The starting design was a 71-residue minibinder, and its target was a tetratricopeptide repeat protein from Nostocales, possibly a single domain of it.

Target: HRSKVSFHMHLDVNILHHPILYCTQAGTAIVAHELQEFEEARRYYQEALAIYIECGDRDEQAITYYNLGMVAQELQEFEESRRNYQQALAIYIECGDRDEQAITYQALGMLAEVEENYAEARVYLQTALEIYVENKDEYREAIARKVLERLPE

Starting design: MKKKAKLTITIDKELTDEQMYRIAMKMTRLLLGGKPFKLIEEEKTDKTYTLKFEDKEGNEVTITLEKEDEN

Structure prediction before any mutation:
Amino acid sequence: HRSKVSFHMHLDVNILHHPILYCTQAGTAIVAHELQEFEEARRYYQEALAIYIECGDRDEQAITYYNLGMVAQELQEFEESRRNYQQALAIYIECGDRDEQAITYQALGMLAEVEENYAEARVYLQTALEIYVENKDEYREAIARKVLERLPE
Amino acid sequence: MKKKAKLTITIDKELTDEQMYRIAMKMTRLLLGGKPFKLIEEEKTDKTYTLKFEDKEGNEVTITLEKEDEN
Repeated sequence: HRSKVSFHMHLDVNILHHPILYCTQAGTAIVAHELQEFEEARRYYQEALAIYIECGDRDEQAITYYNLGMVAQELQEFEESRRNYQQALAIYIECGDRDEQAITYQALGMLAEVEENYAEARVYLQTALEIYVENKDEYREAIARKVLERLPE
Repeated sequence: MKKKAKLTITIDKELTDEQMYRIAMKMTRLLLGGKPFKLIEEEKTDKTYTLKFEDKEGNEVTITLEKEDEN
């Protein structure tokens, strides 16, 4: 199987902290992810992550860790998925990004659900729910309640 | 002066509108470092799908997805 993705980048204003290499690796990973080419997506996300770590770009690291968590989950690499989501969560906590913390807690909860670790799933999902209620995020609150309701006892 | 970034992605595979939207969202999120943003313009032509986003500082990100012609 062969997939071709090509990128053309036009910068009208300096986003100099994101050179074309950043966009190429991340862009390729995102497209591969959307095409469900998960092994390829993982490779390109890992390459982008290495660059973000070297540059100290914490926000981009968190976003990339979260995406790696999703890709690992699709590949049924559940321990790798958990580690990546936990890395994203740690950065979001460090940065005070409450909305992103809740979204990441929800991802960890749903991962635990897939693993049939229902007690763990309930704890993570309840944590996400509490933040959604605090932030008055009614849409995500409703989703979290539905997921909690479907968990076995 | 507000800053603008334009990124054109050429793909040799057929994508749904939803897939193109998700790609544009993910790229914009990374380009803006996770800062909040909103969609302000959306345009679709026969060969392109263009999405423009704006953050709270007025910075704009335009993502254009193009289908590559076969050769």

Every structure and binding outcome here came from prediction, and none was measured.

The binder sat on two surfaces. Its second strand and the loop before it ran along a target strand, pairing through the backbone with target Ser6, His8 and His10. Its helix lay against the target's helices, with binder Ile23 and Met27 on target Ile30, and binder Leu30 reaching target Tyr52, Glu60 and Ile63. Salt bridges joined binder Arg22 and Lys26 to target Glu34, and binder Arg29 to target Glu100.

## Trial 1: I23Q

The modeled complex suggested that the mutation I23Q greatly loosened binding. Ile23, in the binder's helix, had packed against target Ile30, Val31 and Glu34, and with glutamine no reliable pose emerged. A polar amide probably suited this largely hydrophobic patch poorly.

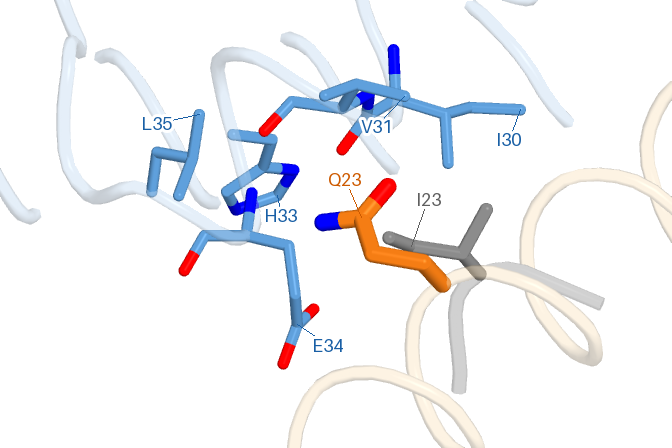
I23Q laid onto the earlier pose near target Ile30, Val31 and Glu34, with the old side chain gray, the new one orange and target residues blue. Here and below, any dashes link polar atoms that lie close in one sampled model; some don't hold up in repeat predictions, and the text doesn't count them.

## Trial 2: M27Y

The M27Y variant was thought to be far less able to bind. The binder's helical Met27 had rested on target Gly27 and Ile30, whereas the tyrosine variant could not be placed with confidence. Glycine lets a neighboring helix come close, perhaps too close for a rigid ring.

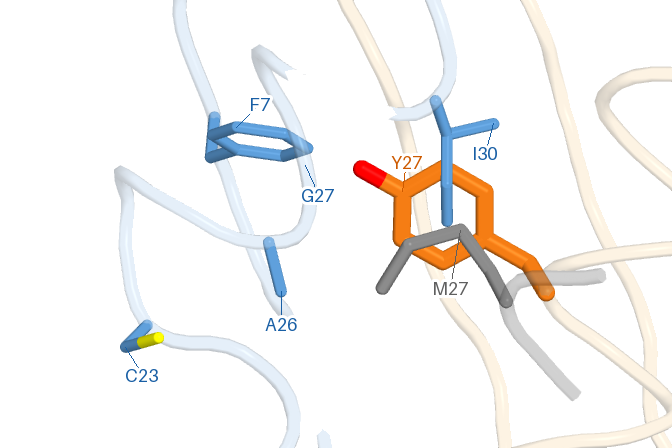
M27Y beside target Cys23, Gly27 and Ile30.

## Trial 3: L31T

Set against the working design, still the starting sequence, L31T was a weaker predicted binder. Leucine at this helix position had grazed target His18 and Cys23, and threonine only brushed target residues nearby. Binder Ile23 also lost target Ile30, so the cost may have been indirect, since threonine favors helices less than leucine does.

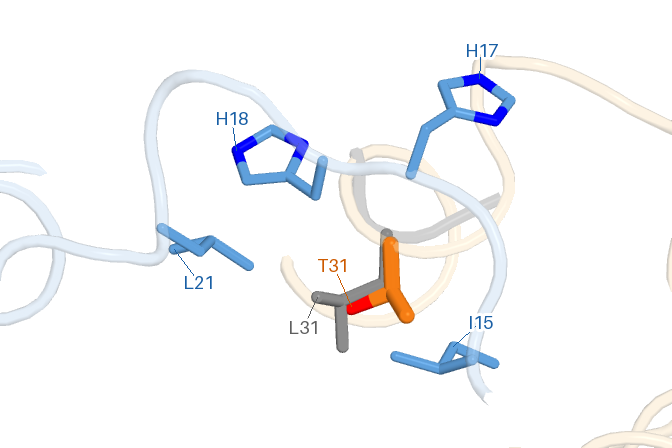
L31T near target His17, His18 and Leu21, with the old binder laid onto the new pose.

## Trial 4: L7P

Modeling suggested that L7P tightened binding, and it became the working design. Leu7, in a binder loop, had packed on target Met9, which proline hardly reached. The pose shifted, however: binder Ile9 gained target Gly27 and binder Met27 gained target Met9, although binder Ile23 left target Ile30. Proline's constrained backbone may have set the neighboring strand in a better position.

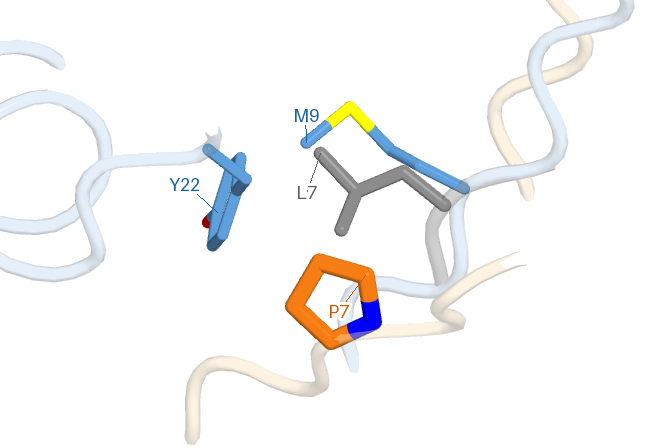
L7P near target Met9 and Tyr22, with the old binder laid onto the new pose.

## Trial 5: V61A

V61A was expected to leave the binder about as able to bind, and it was not kept. Valine, in the binder's fifth strand, had made no steady target contact, and alanine only skimmed target Asp12 and Val13. There was apparently little to lose.

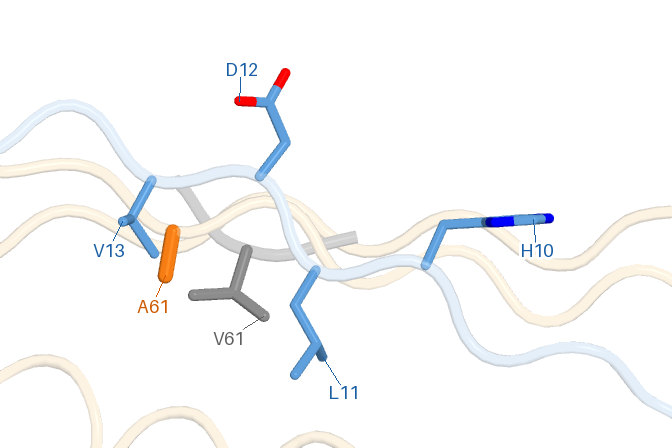
V61A near target Asp12 and Val13.

## Trial 6: I11W

The I11W variant was a stronger predicted binder than the working design and replaced it. Ile11, in the binder's second strand, had touched target Val31. Tryptophan kept that contact, spread onto target Phe7, His8 and Met9, and made a backbone hydrogen bond with that phenylalanine. Binder Ile9 also gained target Leu11 and Thr24. The broad ring probably filled hydrophobic space between the target's strand and helix.

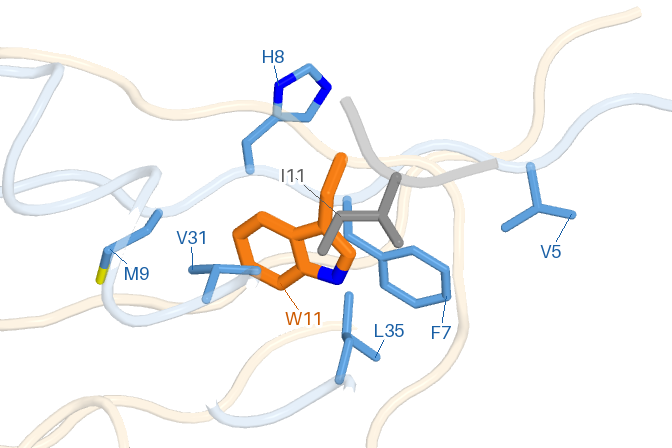
I11W among target Phe7, His8, Met9 and Val31.

## Trial 7: A5L, L30T, K67E, E68R

Together, A5L, L30T, K67E and E68R sharply loosened modeled binding, leaving no dependable pose. Binder Ala5 had touched target Tyr22, and binder Leu30 had occupied its site by target Tyr52. In the binder's fifth strand, Lys67 had packed on target Val5 and Phe7, and Glu68 had hydrogen-bonded to target Ser6 and His8. With both surfaces altered and charges reversed, no single mutation could be blamed.

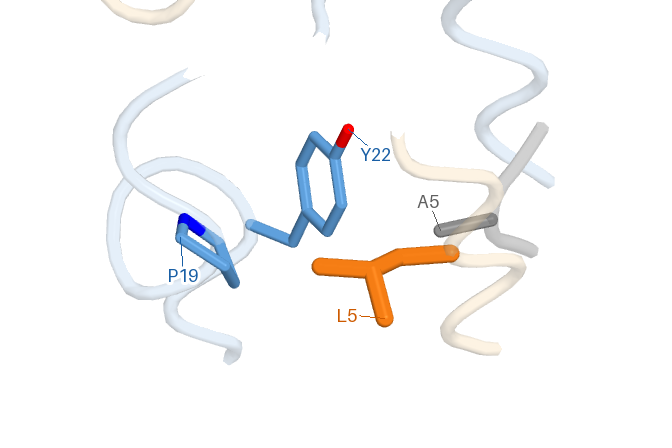
A5L laid onto the earlier pose near target Pro19 and Tyr22.

## Trial 8: R29K, L31P, L32M, E70D

The variant with R29K, L31P, L32M and E70D was thought to bind far less well, and its placement was uncertain. In the binder's helix, Arg29 had bridged to target Glu100, Leu31 had packed on target Tyr22, and Leu32 had grazed target Ile15. Binder Glu70 had hydrogen-bonded to target Lys4 and Ser6. A helix-breaking proline was a plausible cause, but it was not tested alone.

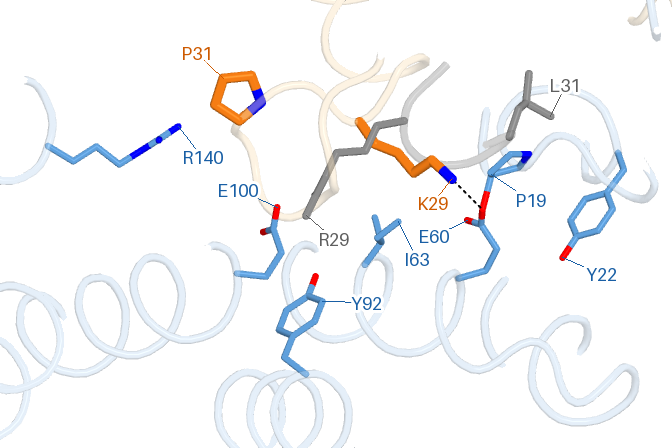
R29K and L31P with target Tyr22, Ile63 and Glu100.

## Trial 9: V61H

Against the working design, V61H was a much weaker predicted binder. Binder Val61 had by now packed on target Val13, whereas histidine met target Ile15. The pose shifted, and binder Pro7 lost both its backbone bond to target Leu11 and its contact with target Tyr22. In this background, the larger ring seemed to disturb the strand pairing.

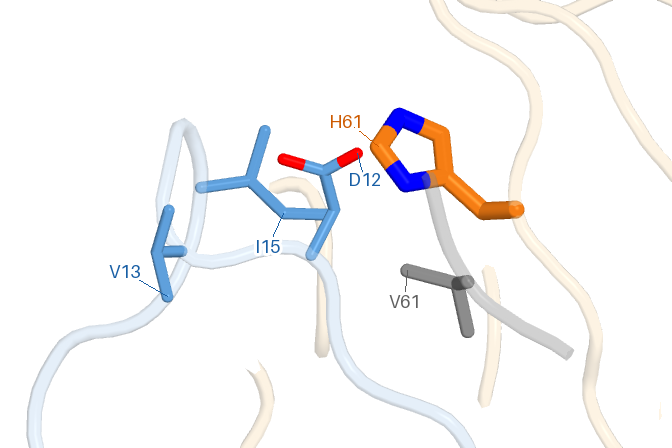
V61H near target Asp12, Val13 and Ile15.

## Trial 10: K4R

The model suggested that K4R left binding essentially unchanged, so it was set aside. In the binder's first strand, lysine's packing on target Asp12 became an arginine salt bridge. Binder Ala5, Pro7 and Leu31 all lost target Tyr22, which may have offset the gain.

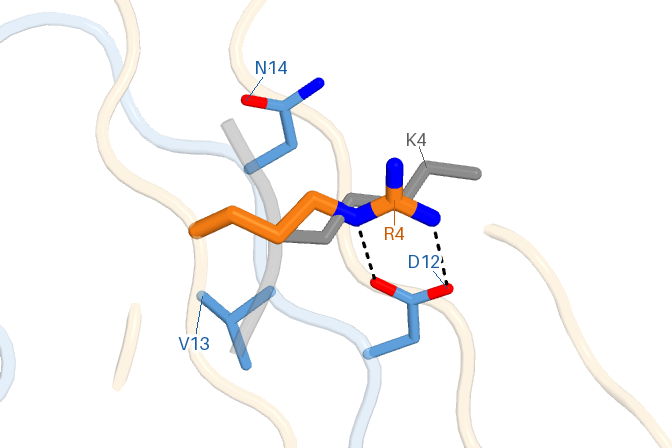
K4R beside target Asp12, Val13 and Asn14.

## Trial 11: I9E, R22E, L30E, E66Q

I9E, R22E, L30E and E66Q were expected to leave the binder far less able to bind, and no convincing pose was found. Binder Ile9 had nestled among target Met9, Leu11, Thr24, Gly27 and Thr28, while binder Glu66 had bonded to the target strand. The new glutamates would have put charge into that sheltered site and, at binder positions 22 and 30, opposite target Glu34 and Glu60. Burial and repulsion could both have contributed.

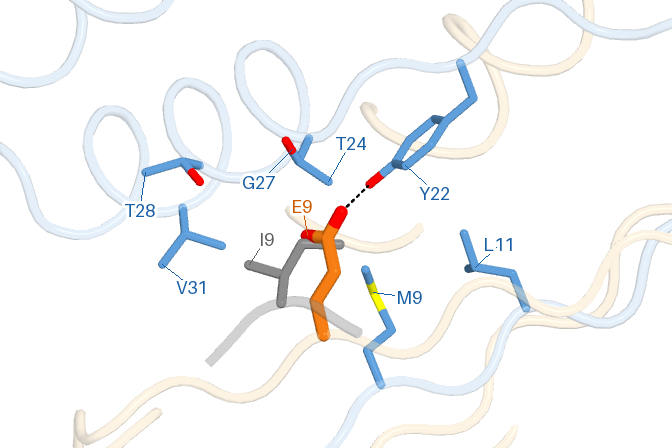
I9E among target Met9, Leu11, Thr24 and Gly27.

## Trial 12: P7L

P7L, which restored the original loop residue, made a much weaker predicted binder. Proline had formed a backbone bond with target Leu11, but leucine bonded to target Phe7 instead. The pose shifted, and binder Thr8 lost its hydrogen bond to target His10. This supported the idea that proline held the strands in register.

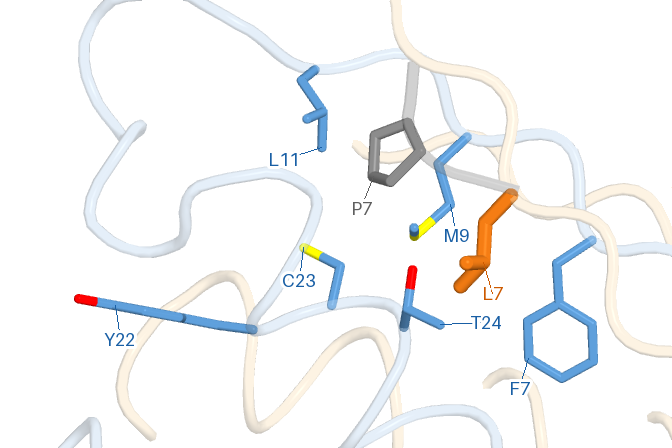
P7L near target Phe7, Met9, Leu11 and Tyr22.

## Trial 13: D69E

Modeling suggested that D69E made little difference to binding, and the working design stood. Both acids, at the end of the binder's fifth strand, only brushed target Lys4 and Val5. Binder Glu70 lost a hydrogen bond to target Ser6 at no apparent cost.

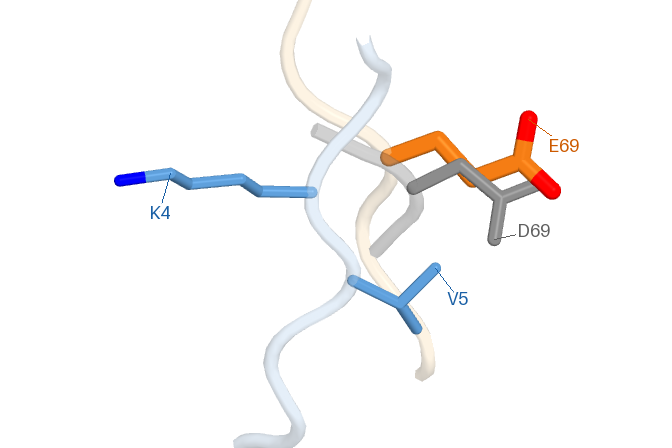
D69E near target Lys4 and Val5.

## Trial 14: K4R, V61H, L65F, D69E

The variant combining K4R, V61H, L65F and D69E was thought to be better able to bind, and all four were carried forward. Binder Arg4 went beyond lysine's packing, forming a salt bridge and a hydrogen bond with target Asp12. Binder His61 traded valine's contact with target Val13 for a hydrogen bond to the backbone of target Asn14. In the same binder strand, Phe65 packed on target Met9, where leucine had only grazed target His8, and Glu69 stayed peripheral.

Individually, K4R and D69E had been neutral and V61H very damaging. L65F was never tried alone, so either it or cooperation among the mutations could explain the gain.

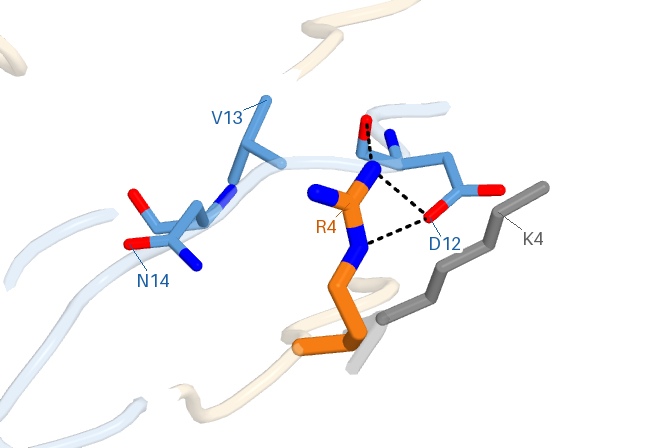
K4R with target Asp12, Val13 and Asn14.

## Trial 15: I23L, L30S, L31I, K67S

Compared with the new working design, I23L, L30S, L31I and K67S gave a far weaker predicted binder with no trustworthy pose. Binder Ile23 had packed around target Met9 and Val31, and binder Leu31 on target Val13. The serines would have shortened binder Leu30 and Lys67, probably stripping packing from target Ile63 and Phe7, though the effects could not be separated.

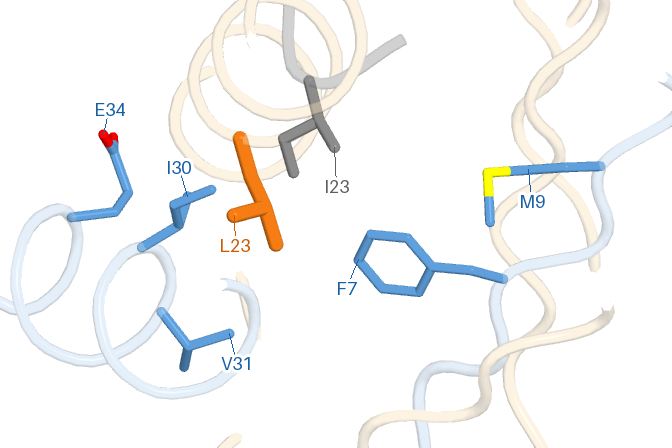
I23L near target Met9, Ile30, Val31 and Glu34.

## Trial 16: K2R

The modeled complex suggested that K2R did not appreciably change binding, and it was not adopted. Arginine packed on target Asn14 and Leu16, which lysine had scarcely reached. Extra contact from the binder's terminal loop apparently counted for little.

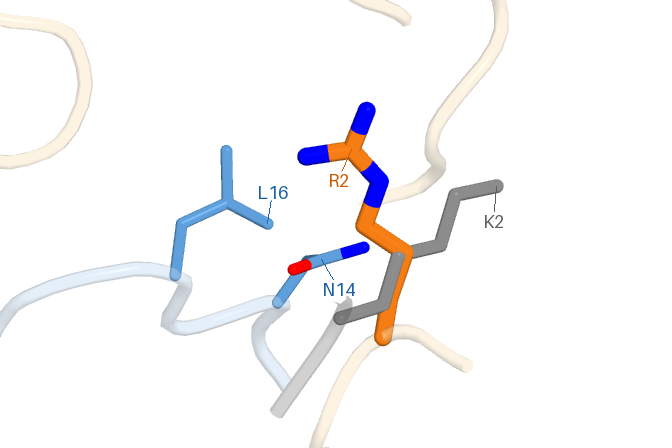
K2R beside target Asn14 and Leu16.

## Trial 17: T10L

T10L was expected to leave the binder less able to bind. Thr10, in its second strand, had both packed on and hydrogen-bonded to target His8, and leucine kept only the packing. Binder Lys3 and Arg4 also lost hydrogen bonds to the target backbone. A small, strand-favoring residue with a hydroxyl probably suited the histidine better.

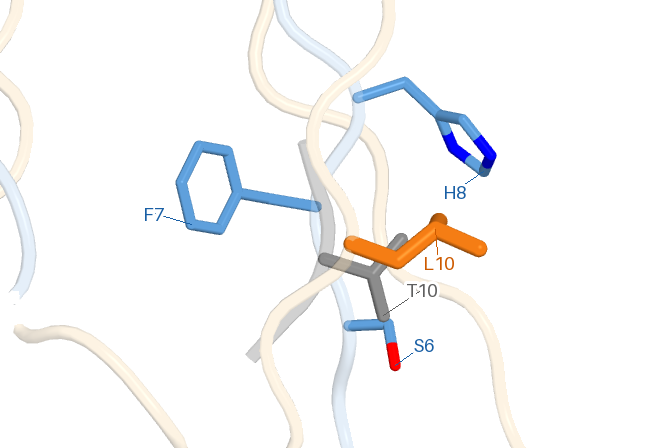
T10L beside target Ser6, Phe7 and His8.

## Trial 18: L30I

Set against the working design, L30I was a far weaker predicted binder. Isoleucine kept target Ile63 and gained target Ile30, but lost leucine's contacts with target Tyr52 and Glu60. Since the two residues are isomers, shape probably mattered: branching next to the backbone changed the side chain's reach.

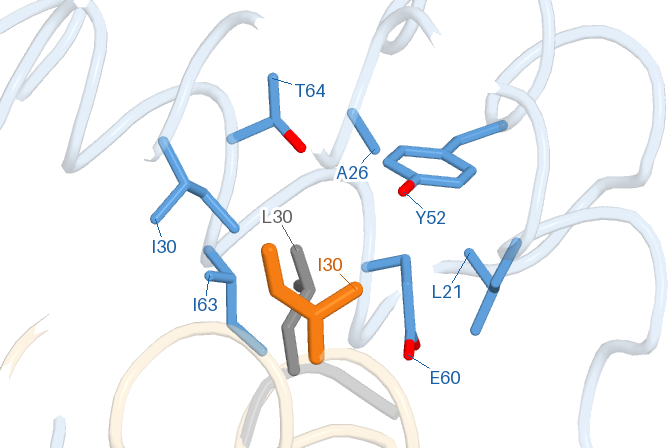
L30I among target Ile30, Tyr52, Glu60 and Ile63.

## Trial 19: D12K, E14Y, L30F, T64N

Modeling suggested that D12K, E14Y, L30F and T64N greatly loosened binding. In a binder loop, Lys12 reached target Ser6 where aspartate had grazed target Phe7, and Tyr14 lost glutamate's packing on that phenylalanine. Binder Asn64 kept threonine's backbone bond to target His10. Binder Phe30 lost target Glu60 but spread onto target Ala26, Ile30, Tyr45 and Thr64, while the binder's first strand lost backbone bonds to target Val13 and Ile15. Broader packing may have come at the expense of strand pairing, but no mutation was isolated.

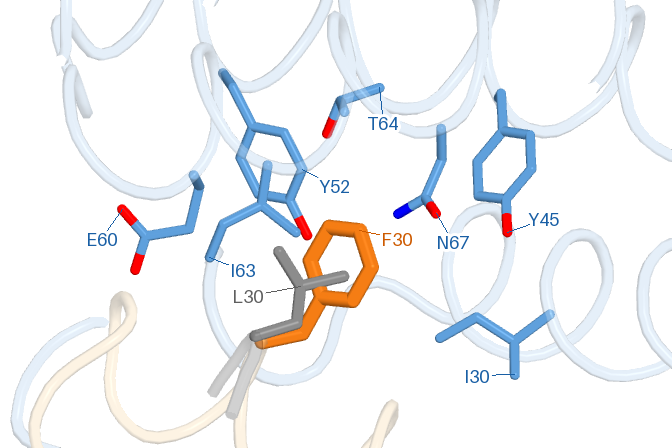
L30F among target Ile30, Tyr45, Tyr52 and Ile63.

## The resulting design

The best design came from trial 14 and carried K4R, L7P, I11W, V61H, L65F and D69E. It was predicted to bind far better than the start, with a confidently modeled interface.

Final design: MKKRAKPTITWDKELTDEQMYRIAMKMTRLLLGGKPFKLIEEEKTDKTYTLKFEDKEGNEHTITFEKEEEN

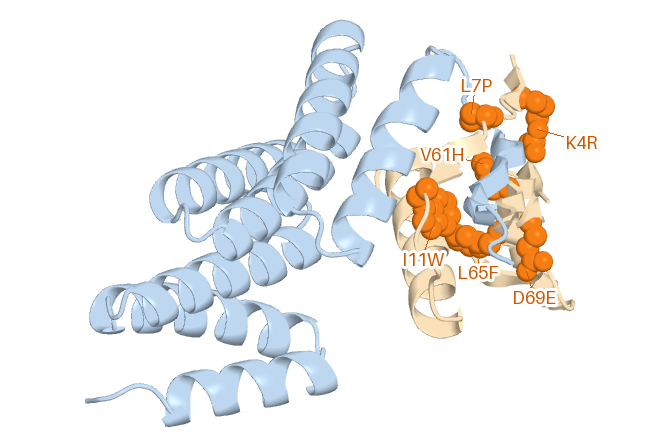
The whole final complex, with the target pale blue, the binder pale orange and side chains that differ from the start as orange spheres.

## What this target wanted

The predictions favored a binder that paired with the target's strand from both sides while packing against its helices. On the binder's strand side, that meant proline at 7, tryptophan at 11 between target Phe7 and Val31, and threonine at 10 beside target His8. Binder Ile9 filled a sheltered site, though it was never changed alone. Binder Arg4, His61 and Phe65 were favored only as part of a combination.

In the binder's helix, the predictions favored hydrophobic residues of particular shapes: Ile23, Met27, Leu30 and Leu31. Basic side chains at 22, 26 and 29 complemented target Glu34 and Glu100. Similar residues were interchangeable at peripheral binder positions 2 and 69. The changes to avoid were polar residues at binder positions 23 and 31, a bulky ring at 27, even isoleucine at 30, and mutations that pulled the strands out of register.